Biochemist: The target is a thioesterase from Dermabacteraceae, possibly a single domain of it: MPSYRLHVPIGALHAGCSPSDVLEQAVLALGTLHVVEQHEVEAPLVAGRRVGRVALRFAVDATTRAAEDAAARHGLAVVIEFLEDTVASIGPDSAVVLPRGEGGRFRPIPATTSR

The starting design is a 73-residue minibinder: DNDENEPINVTKAAKFVYELLRERGVDPDRVTREELIRLLREKGSRRARRIARHLEREDDWLILFIMSLVRAQ

Predicted structure:
């Protein structure tokens, strides 16, 4: 049962919303699909600037790797859409990352199935 | 140098700051960046010094993010 993380960068907050609101809404959104195992706010460097992000951890139970990755991508899309509807724009796009757990470390997979 | 390129764990920093402010009887809604840095330096632990360095080096966004999470405790 592989684990995944969602790294969702926070862009502009909607009026009256705070970073804690973004975290809370992200956990609620992902929680409609999966048990959220960990949730944090982090601040990585992106192109030399600190960008706040929500980092969520969850596991997916499916029959194939392709089905597991598809479920994780769906979870990411659901979280992004919900956050944009409620609390904050999401960006920059280059900082949206979907790590998959492999052998005790996490490595990114494509966040979408585009070519 | 390399630790400055790593993500800052804002959630863990906020948990630490929450406990520090409670210990010192300081109102989270009234603390300034400079006062928080001073309190962290007086605490003196490795984690406190690391958070103080981040607050010294980063723009006002970091204290905004930390204190948003502190208030949500």
């Amino acid at each position: 049962m592989p684990s995944y993380r969602l790294h969702v960068p926070i862009g502009a907050l909607h009026a009256g919303c705070s970073p804690s609101d973004v975290l809370e809404q992200a956990v609620l959104a992902l929680g409609t699909l999966h048990v959220v195992e960990q949730h944090e706010v982090e601040a990585p460097l992106v192109a030399g600037r600190r960008v706040g992000r929500v980092a969520l951890r969850f596991a997916v139970d499916a029959t194939t790797r392709a089905a597991e990755d598809a479920a994780a991508r769906h979870g990411l899309a659901v979280v992004i859409e919900f956050l944009e509807d409620t609390v904050a724009s999401i960006g920059p796009d280059s900082a949206v990352v979907l790590p998959r757990g492999e052998g005790g470390r996490f490595r990114p997979i494509p966040a979408t199935t585009s070519r | 140098d390399n630790d400055e390129n790593e993500p800052i764990n804002v959630t863990k920093a906020a948990k630490f700051v929450y406990e520090l402010l409670r210990e010192r009887g300081v109102d989270p809604d009234r603390v300034t960046r400079e006062e928080l840095i001073r309190l962290l330096r007086e605490k003196g632990s490795r984690r406190a010094r690391r958070i103080a360095r981040h607050l010294e080096r980063e723009d006002d966004w970091l204290i905004l993010f930390i204190m948003s999470l502190v208030r949500a405790q």

Where do they meet?

Structural biologist: At a target strand, E40 to E42, with its neighbouring loops and the start of a helix. Binder residues I8, V10 and T11 make backbone hydrogen bonds with target A43 and V41. The binder's fourth helix lays W61, F65, S68 and L69 across a patch that includes target P19, S20, V41 and A43, while binder E58 forms a salt bridge with target R50. All structures and outcomes here come from computation, not experiment.

Biochemist: What does F65M/S68P do in that fourth helix?

Structural biologist: It scores far below the start. Binder F65 covers target I10, P19, V41 and G52, whereas methionine keeps only P19. Proline gives up the serine's hydrogen bonds to target S18 and S20 and may distort the helix. Either mutation could be responsible.

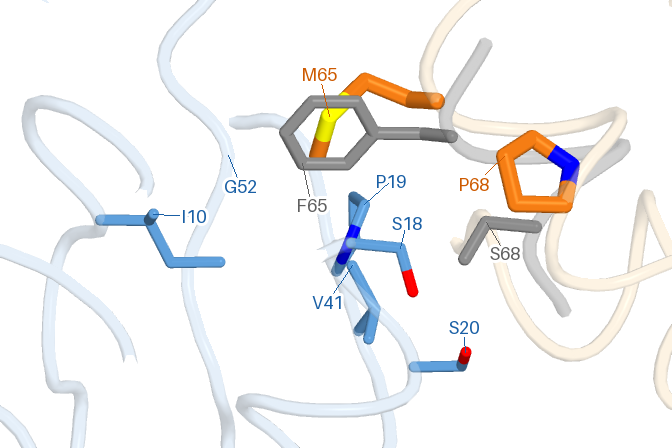
F65M/S68P near target I10, S18, P19, S20 and V41, with old side chains gray, new ones orange and target residues blue. Throughout, dashed lines are the polar contacts of just the one model drawn; the text follows the consensus of the predictions, so the two can differ.

Biochemist: And I8L/F65Y?

Structural biologist: A large predicted loss. The binder sits differently: its loop residue 8 no longer holds target A43 and R50, and the tyrosine rests against A43 instead of the phenylalanine's patch. The added hydroxyl may suit that nonpolar patch poorly, but this mutant cannot separate the two effects.

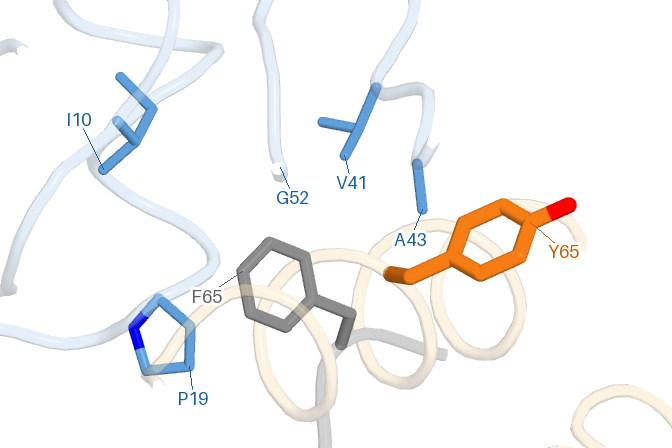
F65Y with target I10, P19, V41, A43 and G52.

Biochemist: What about V10Y/T11G, in the binder's first helix?

Structural biologist: That is expected to reduce affinity sharply, and no reliable binding mode emerges. Both original residues hydrogen-bond to the backbone of target V41. Tyrosine may crowd this close approach, and glycine removes the threonine's packing on target E40.

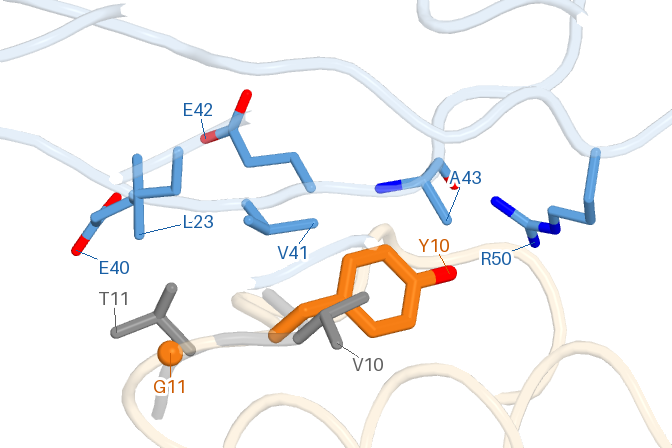
V10Y/T11G laid onto the earlier pose, by target E40, V41, E42 and A43.

Biochemist: How does F65R fare?

Structural biologist: It scores far below the start. The binder shifts, and arginine only grazes target V41 and A43. A charge is probably a poor substitute for a ring on this nonpolar surface.

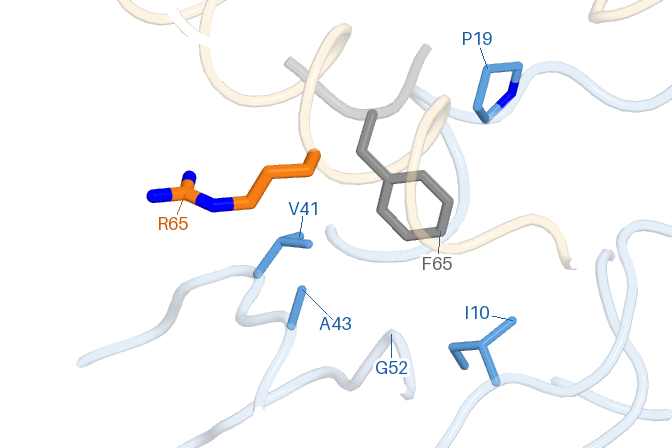
F65R with target I10, P19, V41, A43 and G52.

Biochemist: And V10P/P28E?

Structural biologist: The predicted loss is large, and the binder's placement becomes uncertain. Binder P28, in a loop, had no stable target contact. Proline at 10 lacks an amide hydrogen, so I suspect it breaks the backbone bond to target V41.

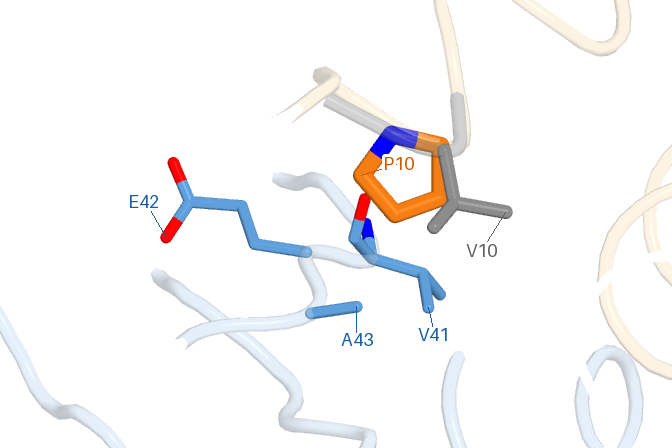
V10P laid onto the earlier pose, by target V41, E42 and A43.

Biochemist: What of V10P/K12R?

Structural biologist: This also falls far below the start, with no dependable docking. Binder K12 only brushed target E40. The proline shared by both mutants is the likelier culprit, though it never appears alone.

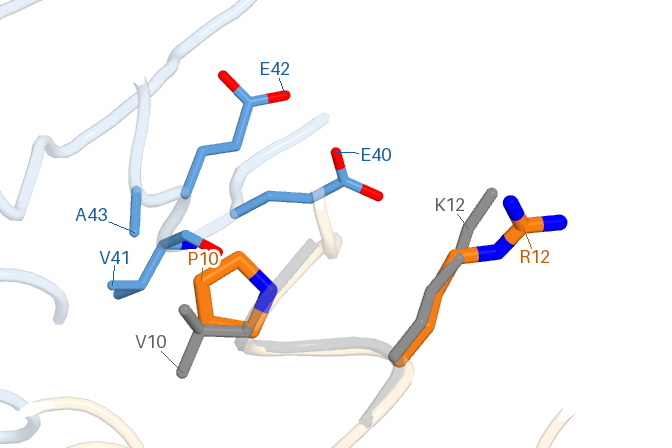
V10P/K12R laid onto the earlier pose, by target E40 to A43.

Biochemist: What happens with S68F?

Structural biologist: Affinity is expected to drop steeply, and the complex cannot be modelled with confidence. The binder's serine nestles against target P19 and hydrogen-bonds to S18 and S20. Phenylalanine has no hydroxyl and is probably too big there.

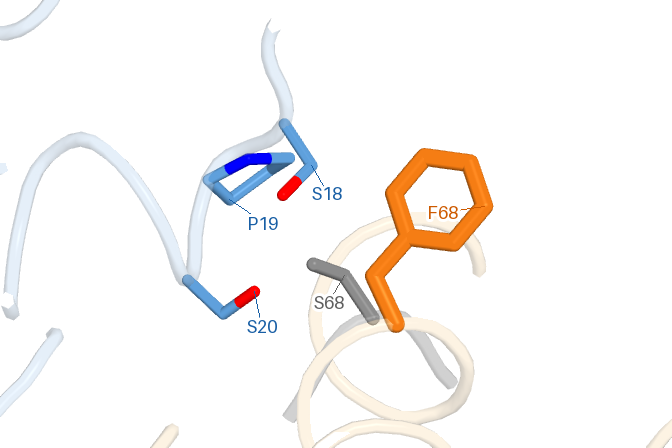
S68F laid onto the earlier pose, by target S18, P19 and S20.

Biochemist: And E4A/I8M, in the binder's opening loop?

Structural biologist: Another large predicted loss, without a trustworthy pose. Binder E4 bonds to target R50 through its backbone, which alanine retains. That points tentatively to flexible methionine replacing the branched isoleucine against target A43 and R50.

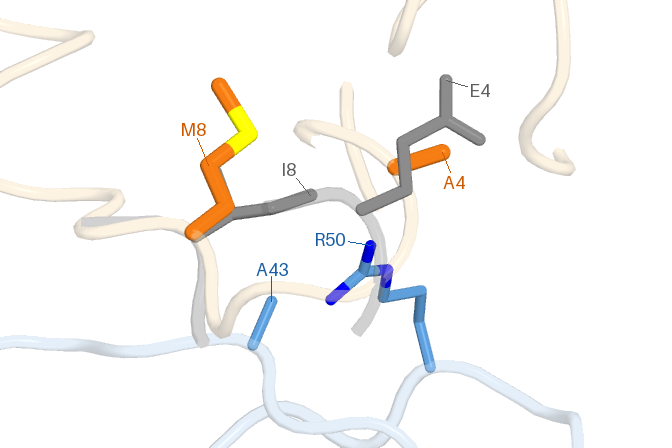
E4A/I8M with target A43 and R50.

Biochemist: How about N5W/I8L?

Structural biologist: It scores far below the start and finds no convincing placement. Binder N5 lay against target L45, and I8 against A43 and R50. The tryptophan's bulk or the leucine's different branching could unsettle the loop.

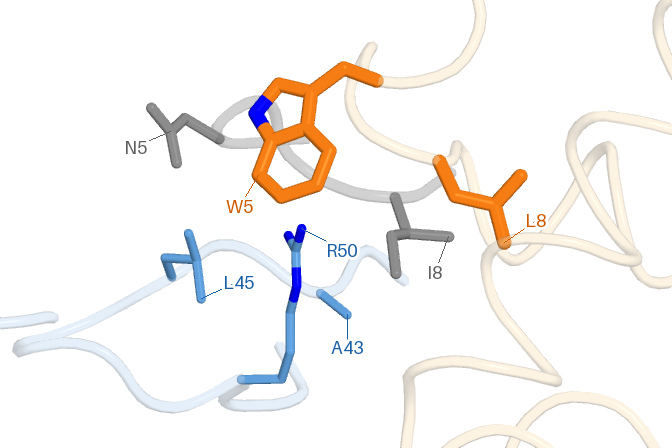
N5W/I8L laid onto the earlier pose, by target A43, L45 and R50.

Biochemist: What does N9F do?

Structural biologist: It is expected to reduce affinity greatly, leaving the binding mode unresolved. Binder N9 hydrogen-bonds to target E40, which phenylalanine's side chain cannot do. Asparagine just before a helix often caps it, so that role may be lost too.

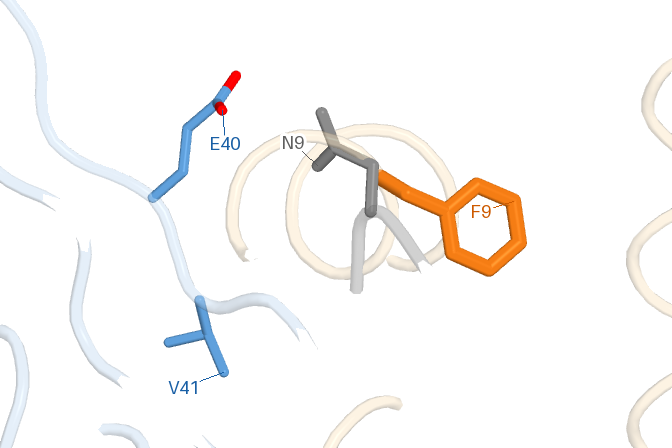
N9F laid onto the earlier pose, by target E40 and V41.

Biochemist: And K12R/L69F?

Structural biologist: That scores above the start and becomes the best design so far. Arginine forms a salt bridge with target E40, which lysine hardly reached. Phenylalanine keeps the leucine's contacts with target S20 and V41 and adds P19 and L23, while binder T11 now packs against V41. Both charge pairing and wider nonpolar coverage plausibly contribute.

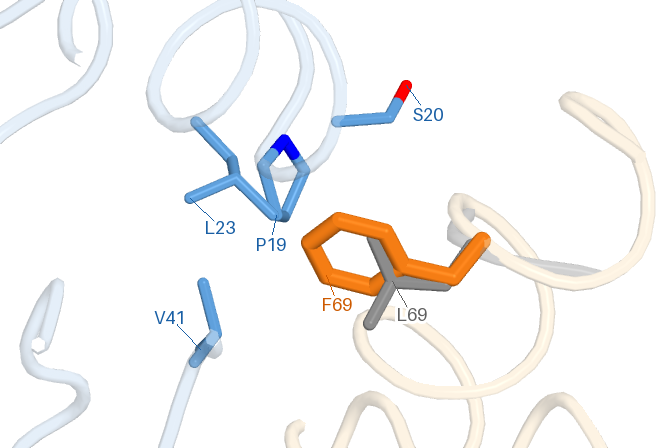
L69F with target P19, S20, L23 and V41.

Biochemist: What about adding V10I?

Structural biologist: It is a predicted gain and is carried forward. Binder residue 10 keeps its backbone bond to target V41 and its packing on V41 and E42, and now reaches A43. One extra carbon seems to fill space while preserving valine's branched shape.

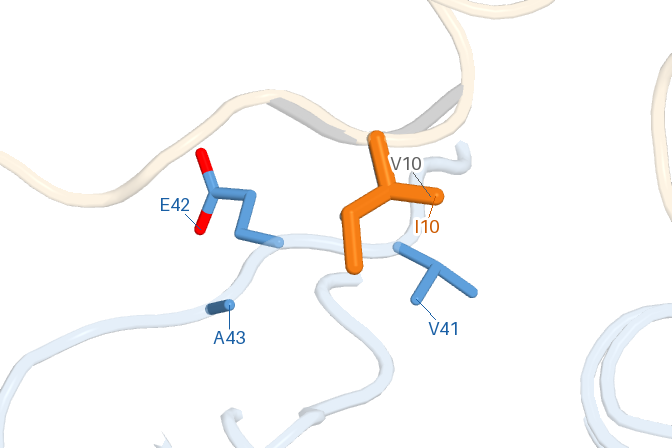
V10I with target V41, E42 and A43.

Biochemist: Then F69R?

Structural biologist: It scores far below the best design so far, with no credible pose. The binder's ring lay on target P19, S20, L23 and V41, a mostly nonpolar surface that probably cannot compensate for burying a charge.

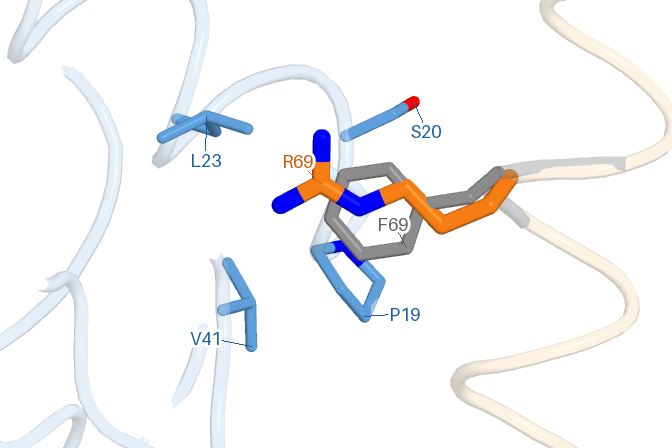
F69R laid onto the earlier pose, by target P19, S20, L23 and V41.

Biochemist: And I8Y?

Structural biologist: That is expected to reduce affinity. Tyrosine keeps the backbone bond to target A43 and the packing on R50, but binder E6 and E58 lose contacts with R50, and P7 leaves target P44. Binder F65 gains target I10, yet the larger ring at 8 appears to disturb its neighbours.

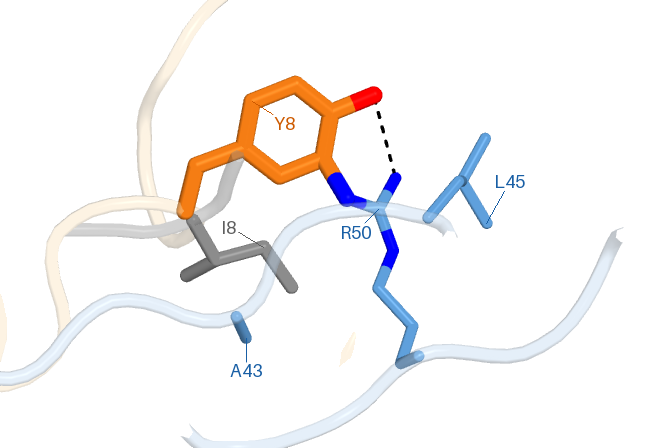
I8Y with target A43, L45 and R50.

Biochemist: What about I8L by itself?

Structural biologist: It scores below the best design so far. The backbone bond survives, but packing on target R50 goes. Binder W61 trades target A43 for G52, and binder F65 trades target V41 for I10. Since leucine is the same size as isoleucine, shape seems to matter here.

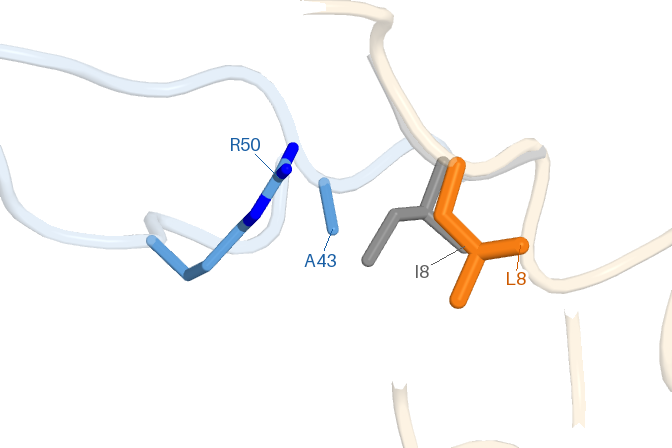
I8L with target A43 and R50.

Biochemist: How does E6D/T11G do?

Structural biologist: It is a large predicted loss, with the docking left uncertain. Binder E6 bonded to target R50 through its backbone, which aspartate could still do. Glycine removes T11's packing on target E40 and V41 and its side-chain bond to the V41 backbone, so it is the stronger suspect.

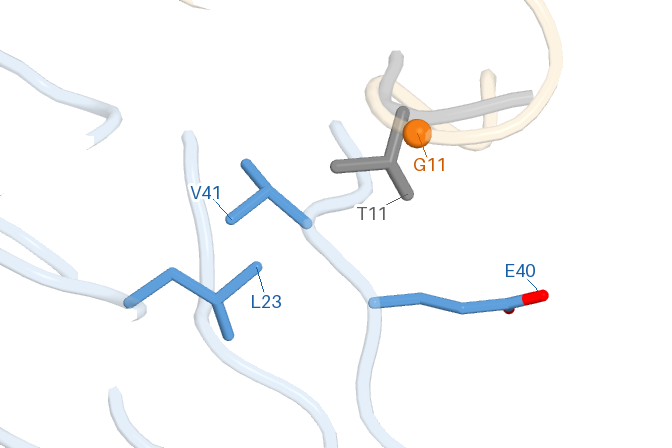
T11G laid onto the earlier pose, by target L23, E40 and V41.

Biochemist: And N5E?

Structural biologist: It scores about level with the best design so far and is not kept. The binder's asparagine by now only skims target L45, and glutamate skims L45 and R50 without forming a salt bridge.

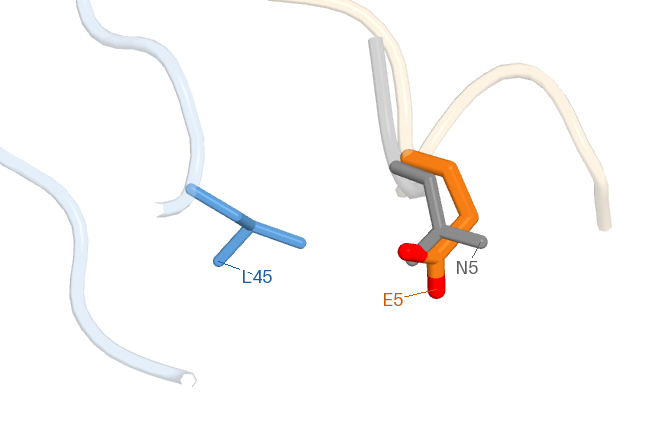
N5E with target L45.

Biochemist: What of E6Y/F65Y?

Structural biologist: Affinity is expected to fall sharply, and no reliable complex emerges. Binder E6 had its backbone bond to target R50, and F65 lay on P19 and V41. Both mutants with tyrosine at 65 fare badly, casting suspicion on the hydroxyl, but each carries another mutation.

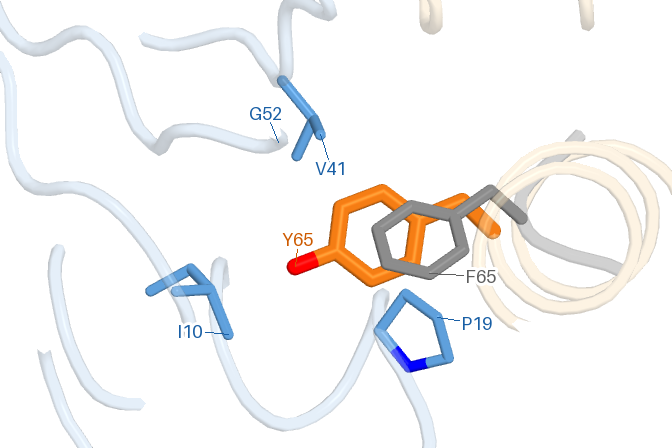
F65Y with target I10, P19, V41 and G52.

Biochemist: And D59G/F65W?

Structural biologist: That is expected to enhance affinity, and both mutations are kept. Tryptophan spans target I10, P19, V41 and G52, where phenylalanine in the preceding design reached only P19 and V41. Meanwhile the binder's own I10 loses its packing on target E42 and A43. The broader ring is a plausible cause. Binder residue 59 has no stable target contact before or after, but glycine could help its loop.

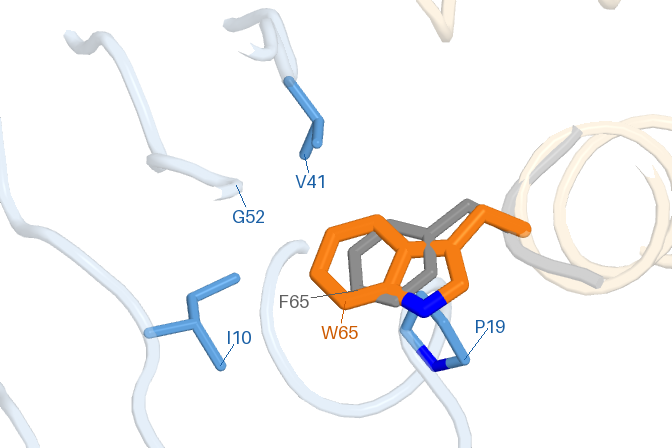
F65W with target I10, P19, V41 and G52.

Biochemist: Which design comes out best overall?

Structural biologist: The one carrying V10I/K12R/D59G/F65W/L69F, which scores far above the start and has a confidently predicted interface: DNDENEPINITRAAKFVYELLRERGVDPDRVTREELIRLLREKGSRRARRIARHLEREGDWLILWIMSFVRAQ

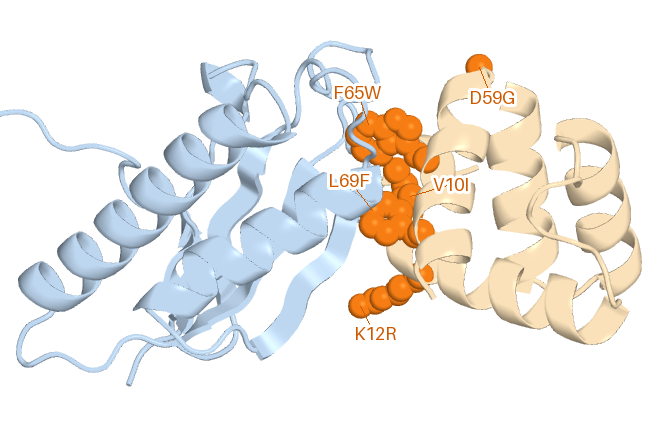
The whole final complex, with the target pale blue, the binder pale orange and side chains that differ from the start as orange spheres.

Biochemist: So what does this target want from a binder?

Structural biologist: The predictions favor backbone pairing with target V41 and A43, supported by branched binder side chains: isoleucine at 8 and 10, and threonine at 11. They favor asparagine at 9 and arginine at 12 facing target E40. On the fourth helix, they favor tryptophan at 65 and phenylalanine at 69 over the nonpolar patch around target P19 and V41, with a small serine at 68 bonding to target S18 and S20. Binder E58 and W61 also hold target R50, though neither is varied.

They disfavor arginine at binder positions 65 and 69, phenylalanine at 9 and 68, and leucine or tyrosine at 8. Proline at 10, glycine at 11 and tyrosine at 65 also look best avoided, though that evidence comes only from double mutants.